# Antibody Fv variants against a Vibrio plasmid stabilization protein

The target was a plasmid stabilization protein from Vibrio.

Target sequence: MEVIFTEMAVNCLLEIESLAVENHSEEQVAAFTEGLVNRNYDAISEDPERYRYNPTLLDFGVKFRERLDSSYRCLYEIIDNKAYVMLVLHTKQDLISALYRHQIIKGFN

Starting Fv: VH: QLQLQESGPGLVKPSETLTLTCTVSGGSVLRPLYLSVWIRQPPGKGLEWIGHIINPFLPNYNPSLKSRVTVSVDTSKNQFSLKLNSVAATDTALYYCARARLSPGAQYFDIWGQGTLVTVSS VL: QSALTQPASVSGSPGQSITISCTGTSSDIGGYDSVSWYQQHPGKAPELMIYKVSKRPSGVSDRFSGSKSGNTASLTISGLQAEDEADYYCSSLNDNGQVVFGGGTKLTVL

Modelled complex:
């Protein structure tokens, strides 16, 4: 199945690189993010339905499947036989705050 | 090893549309953090950025060409393409496709095709 | 007309060091570590020599180094060799997210 990283997912990856470069070489940071991308791409394209829906997001009506790798969540959605990677977040990040930051859901405040 | 190869017509008449294709081998045409890029070089002149695309949704074009240029991706053929409308003699150039690494605040072109010469002439 | 200014030519003898300058506005070059340098031999595609001001890709000789001070970037080639004779281009990502190039410098090895 084709895997597409959305603009939001690319921005997540760039943010990961920006933060990591404070404590690691740019070469180490690039190798890390490219490895994370490649492993998620290969795994999701091979078996896109293998990974469960994230239960926290499902409770908010957001049906994203989740693959965990290296303390990062790869959150994706299957639409018309394509897998769209929506977010790539550290496991310690608050998922609902991330949805608001990326405008996936709008305020019910 | 990822490789890029340009293909298309060598001669185009004024006011017609130039279409070029870049075939990607040894890797995917769509990878996050990489750009699919078109650059040209008029004979005896320097390099000019035409535009790029990250994935099918994120194009960016040189403002001087934006009204005439489209970059597109065909993932089924592992290709990306340049369409330049209403060509004139000033569009005569060696056209390169390239790959750029996107990093915070920087883009650098790490892989280039061999280039294809396009002449605009009656 | 190039947004970045390079000397039209530079020359040096084998074994010497030479420096190629690349100057632009603060908007085009001044604020970021985005400068890259490309070597182009006649009839060949450009090849990346330096990225992010001073970083060298794998396989590029350590005779090539880069720096930036204010709005001027520099490519330095030490231990000059005959195969270094080529055209050299600088490039930067400007404040508007556009790629800009220098006009190119022809390096002659005497």

Every structure and binding outcome described here was predicted by computation, and none was measured.

## CDR-H3 and CDR-H1 against the target helices

Trial 1 introduced VH R101V in CDR-H3 (numbering is sequential along each chain). The variant was far inferior by the score to the reference, meaning the best design so far, which at this point was the starting Fv. VH R101 had formed salt bridges with target E17 and E34, both in helices. With valine, the Fv could not be placed reliably on the target. A short, uncharged side chain cannot pair with these carboxylates, which probably accounted for the loss.

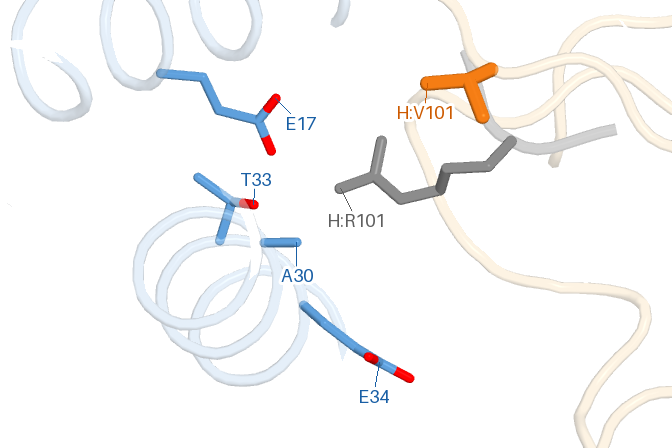
VH R101V is shown with the old side chain in gray, the new one in orange, and target E17, A30, T33 and E34 in blue. Throughout, dashed lines are the polar contacts of just the one model drawn; the text counts only contacts that most of the models share.

In trial 2, VH L33I in CDR-H1 gave a large predicted loss. The leucine had rested against target L13 and L14, whereas the isoleucine variant had no dependable binding pose. The two side chains are alike in size and hydrophobicity, so shape was the likely cause: isoleucine branches next to the backbone and may have fitted the loop or the helix surface poorly.

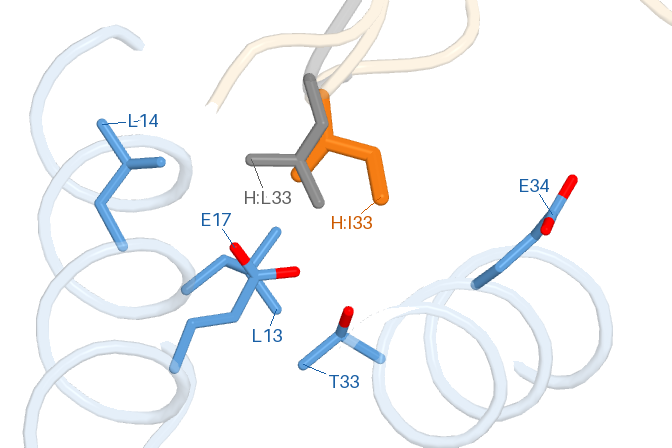
VH L33I is shown with target L13, L14, E17, T33 and E34.

Trial 3 tested VH L102Y in CDR-H3, which was far inferior by the score. The leucine had only grazed target V10, L14 and E17, yet the position of the Fv became uncertain once it was replaced. Light contact need not mean spare room, and the larger, rigid ring may have been hard to accommodate beside the helix.

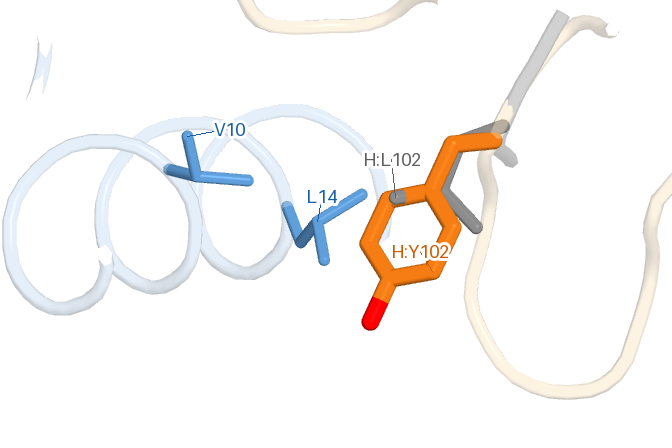
VH L102Y is shown beside target V10 and L14.

VH P32L, the CDR-H1 mutation of trial 4, produced a large predicted loss. The proline had nestled against target F5 in a strand and V37 in a helix, and no trustworthy complex was obtained with leucine. Since leucine is also nonpolar, the result suggested that proline's compactness or its restraint on the loop backbone mattered.

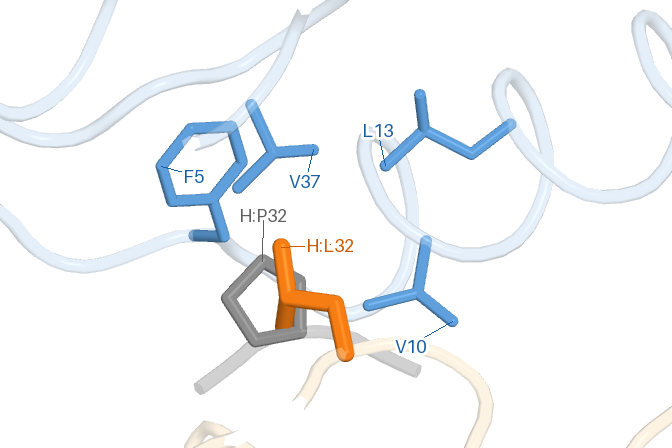
VH P32L is shown among target F5, V10, L13 and V37.

Trial 5 made VH R101L, and the variant was far inferior to the reference by the score. Leucine could not reproduce the arginine's salt bridges to target E17 and E34, and the binding arrangement was left unresolved. Its failure alongside valine supported the inference that this acidic site called for a long, positively charged side chain.

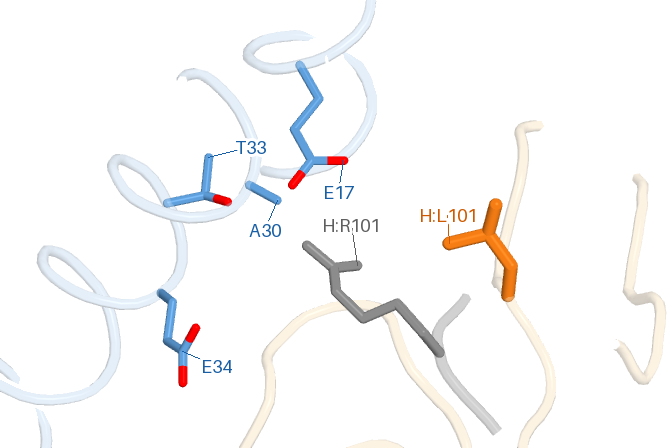
VH R101L is shown with target E17, A30, T33 and E34.

For VH L33N, in trial 6, the outcome was a large predicted loss. The leucine's hydrophobic contact with target L13 and L14 gave way to a complex too uncertain to interpret. A polar amide is a poor partner for these nonpolar residues. Taken with the isoleucine result, this implied that both shape and hydrophobicity counted at VH position 33.

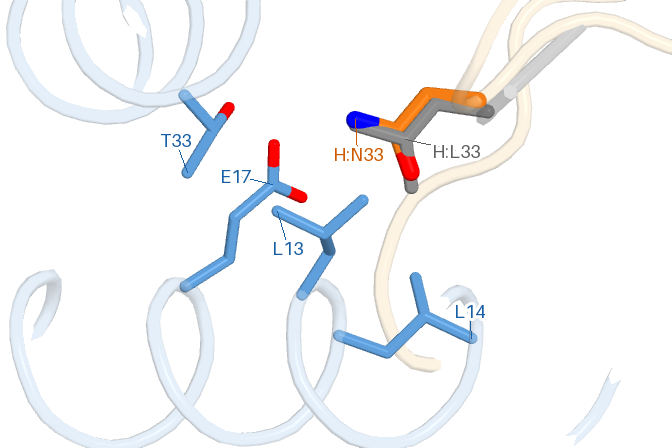
VH L33N, overlaid on the pose of the earlier design, is shown with target L13, L14, E17 and T33.

Trial 7 combined VH P32F in CDR-H1 with VH P104R in CDR-H3 and was far inferior by the score. In the reference, VH P32 lay against target F5 and V37, and VH P104 against target S18. The double mutant had no well-defined pose. A bulky residue at VH position 32 was a plausible cause in light of trial 4, but the two effects could not be separated. The starting Fv remained the reference.

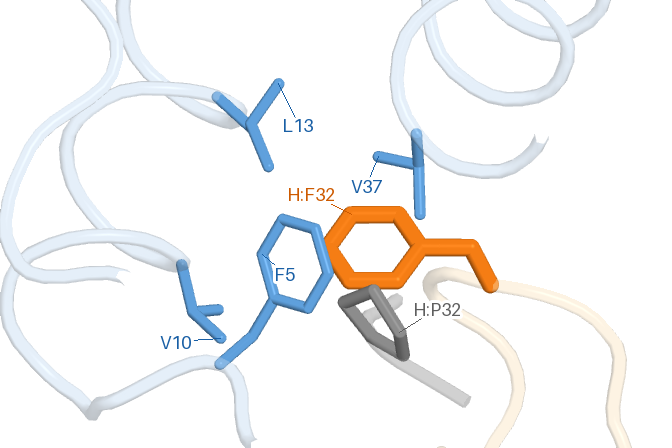
VH P32F is shown with target F5, V10, L13 and V37.

## CDR-H2 at the target strands and the edge of CDR-H1

In trial 8, VH F57E in CDR-H2 was superior by the score and became the reference. The phenylalanine had made only marginal contact with target Y84, a strand residue, whereas the glutamate formed a hydrogen bond with it. A carboxylate can accept a hydrogen bond from a tyrosine hydroxyl, which may be why it suited this surface better. Elsewhere, VH R31 gained a salt bridge with target D42 and VH N55 settled against target I4, while framework residue VH T75 lost its hydrogen bond to target E2.

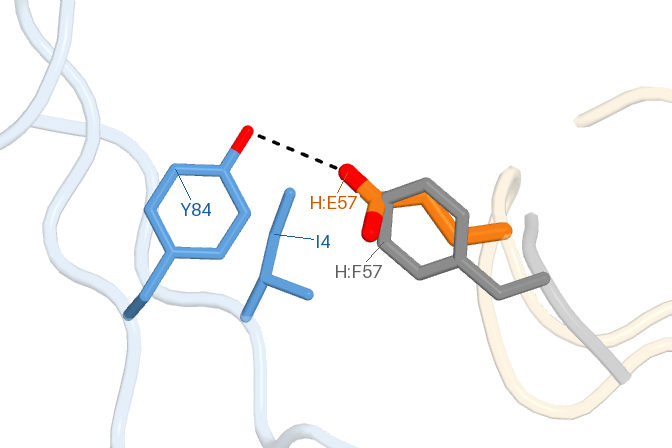
VH F57E is shown beside target I4 and Y84.

Trial 9 added VH R31N in CDR-H1 and yielded a predicted gain, so the reference now carried both VH F57E and R31N. The arginine had made a hydrogen bond to target N38, contact with Y41 and the salt bridge with D42. The asparagine merely brushed target V37 and N38. Its neighbours adjusted, however: VH P32 gained packing against target L13, and VH L33 gained it against target E34 and V37 while losing it at L14. The smaller side chain may have let the loop sit more favorably, outweighing the polar contacts given up.

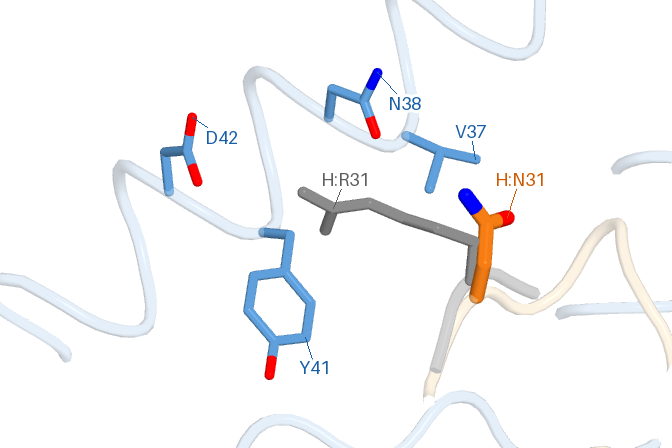
VH R31N is shown with target V37, N38, Y41 and D42.

Trial 10 changed the same position with VH N31Y, at a large predicted loss. Where the asparagine had been nearly out of contact, the tyrosine lay against target V37 and N38 and hydrogen-bonded to N38. At the same time, VH P32 lost its packing with target L13, and VH L33 drew away from target T33 and E34 and returned to L14. Both arginine and tyrosine thus made more direct contact than asparagine and fared worse, suggesting that the seating of VH P32 and L33 mattered more than the contacts of VH residue 31 itself.

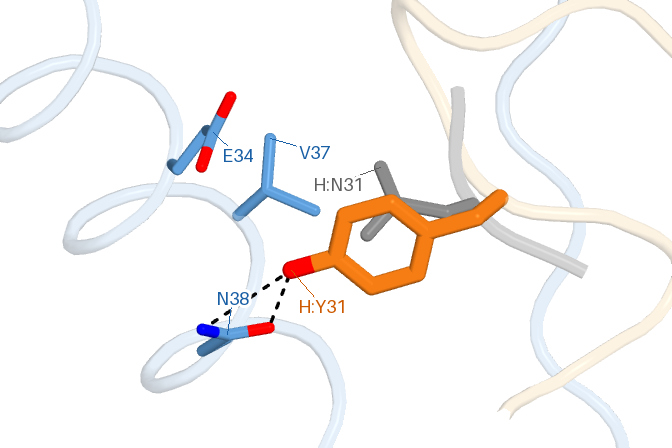
VH N31Y is shown with target E34, V37 and N38.

Trial 11 paired VH N31R with VH N55R in CDR-H2, and the result was far inferior by the score. VH N31 had touched the target only lightly, but VH N55 had leaned on target I4 and hydrogen-bonded to the backbone of target F5. No reliable pose emerged for the variant. It differed only by VH N55R from the trial 8 design, which had a defined interface, so that mutation was implicated in the loss of the pose. Arginine was probably too long to reproduce the close approach of asparagine to the strand.

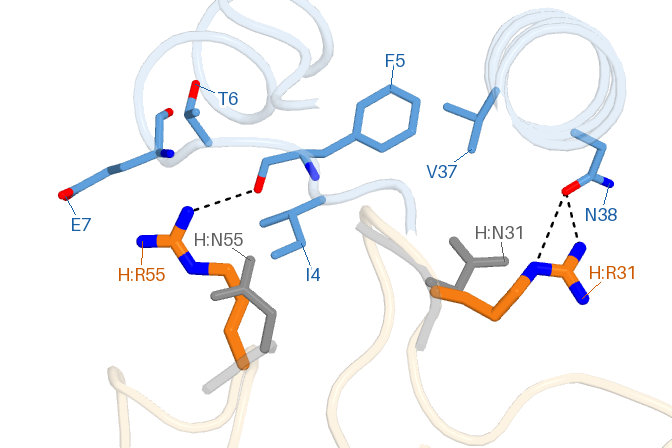
VH N55R and N31R are shown with target I4, F5, T6, E7, V37 and N38.

## CDR-H2 together with CDR-H3 and CDR-H1

Trial 12 introduced VH I54L in CDR-H2 and VH P104K in CDR-H3. The pair was superior by the score, and both mutations joined the reference. VH I54 had made no consistent contact, and the leucine just reached target V10. VH P104 had lain along target L14, E17 and S18, whereas the lysine kept the contact with S18 and formed a salt bridge with target E15. VH E57 also gained a salt bridge with target K82. Better charge pairing or altered loop geometry could have contributed, but neither mutation was tested alone.

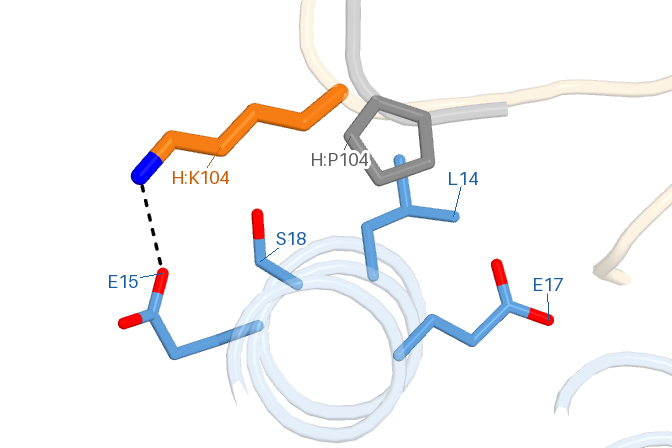
VH P104K is shown with target L14, E15, E17 and S18.

The reversion VH E57F, in trial 13, brought a predicted loss. The glutamate had formed the salt bridge with target K82 and had both packed against and hydrogen-bonded to target Y84. The phenylalanine only skimmed target I4 and Y84, and renewed contact between VH N55 and target I4 did not compensate. This agreed with trial 8 in a different background and pointed to a preference for an acidic hydrogen-bond acceptor here.

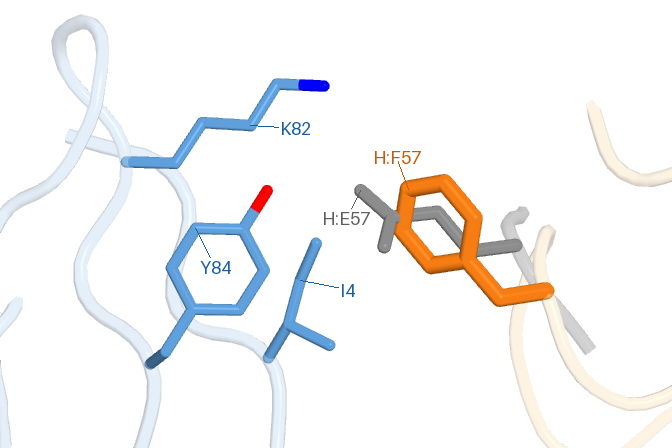
VH E57F is shown with target I4, K82 and Y84.

In trial 14, VH P32I together with VH E57V proved far inferior by the score. The isoleucine retained the proline's contacts with target F5 and V37, but not that with L13. The valine lost the glutamate's interactions with target K82 and Y84 and made only faint contact with target I4. Both positions had already been sensitive to single mutations, so either change or both could have been responsible.

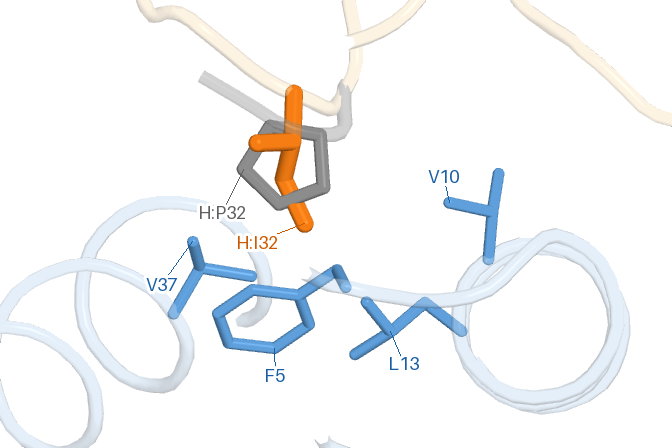
VH P32I is shown among target F5, V10, L13 and V37.

Trial 15 tested VH K104L, which was about level with the reference by the score and was not carried forward. The lysine's salt bridge to target E15 and its packing against S18 were replaced by glancing contacts with target L14 and S18. VH L58 also lost its packing against target E7. These losses did not explain the unchanged outcome. The salt bridge appeared dispensable, so the gain in trial 12 may have owed more to VH I54L or to the removal of the proline.

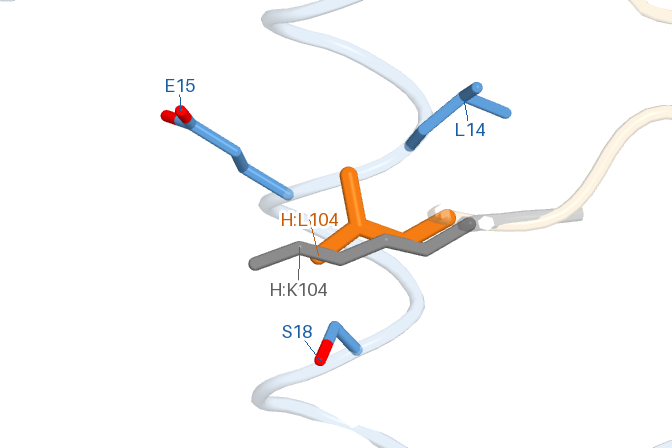
VH K104L is shown with target L14, E15 and S18.

Trial 16 combined VH P56N and VH E57I in CDR-H2 and gave a large predicted loss. Proline and asparagine at VH position 56 were both only loosely in touch with target E2. The isoleucine packed against target I4 but gave up the glutamate's interactions with target K82 and Y84. Loss of that polar pairing was a likely contributor, and removing the proline may have loosened the loop, although the two were not tested separately.

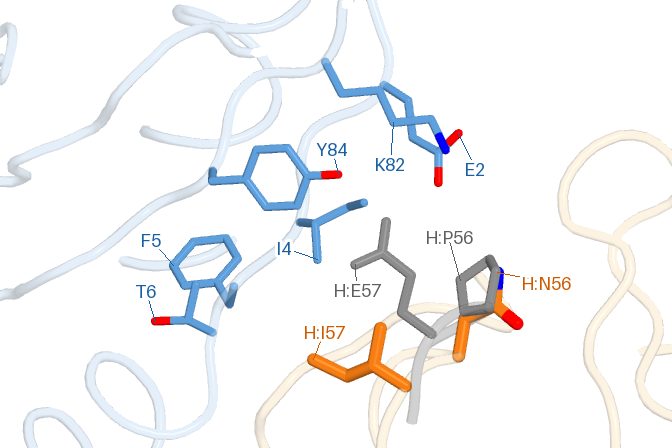
VH E57I and P56N are shown with target E2, I4, F5, T6, K82 and Y84.

## The interface as a whole

The best design of the series was that of trial 12, carrying VH R31N, I54L, F57E and P104K with VL unchanged. It was far superior to the starting Fv by the score, and its interface was predicted with confidence.

Final Fv: VH: QLQLQESGPGLVKPSETLTLTCTVSGGSVLNPLYLSVWIRQPPGKGLEWIGHILNPELPNYNPSLKSRVTVSVDTSKNQFSLKLNSVAATDTALYYCARARLSKGAQYFDIWGQGTLVTVSS VL: QSALTQPASVSGSPGQSITISCTGTSSDIGGYDSVSWYQQHPGKAPELMIYKVSKRPSGVSDRFSGSKSGNTASLTISGLQAEDEADYYCSSLNDNGQVVFGGGTKLTVL

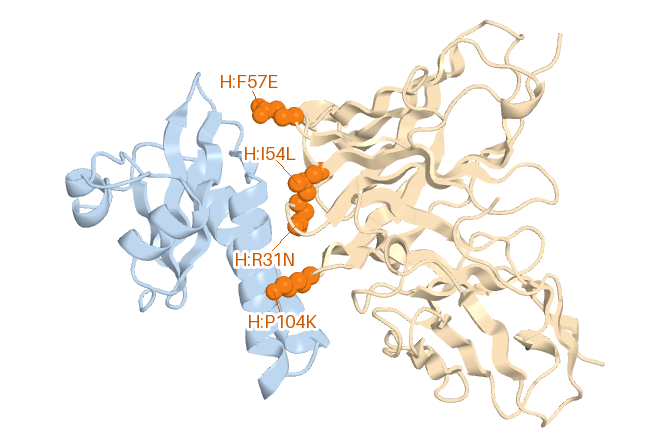
The whole final complex is shown with the target in pale blue, the Fv in pale orange, and the side chains that differ from the start as orange spheres.

The predictions favored an interface carried mainly by the VH loops. In CDR-H3, they favored arginine at VH 101 to pair with target E17 and E34, and leucine at VH 102 against target L14. In CDR-H1, they favored proline at VH 32 against target F5, L13 and V37, and leucine at VH 33 against target L13, T33, E34 and V37, with a modest asparagine beside them at VH 31. In CDR-H2, they favored asparagine at VH 55 for the backbone of target F5, and glutamate at VH 57 for target K82 and Y84.

VH 104 accepted lysine or leucine about equally. The modelled interface also included VH Y34 hydrogen-bonded to target E34, VH L58 against target E7, and VL K52 and K55 at target E26, but these positions were not varied.

The predictions disfavored aliphatic replacements for VH R101, nonpolar residues at VH 57, and bulkier side chains at VH 31, 32, 55 and 102. At VH 33 they disfavored both a polar residue and a mere change in branching. Extra contacts at the edge of CDR-H1 were also disfavored when they came at the expense of the packing of VH P32 and L33.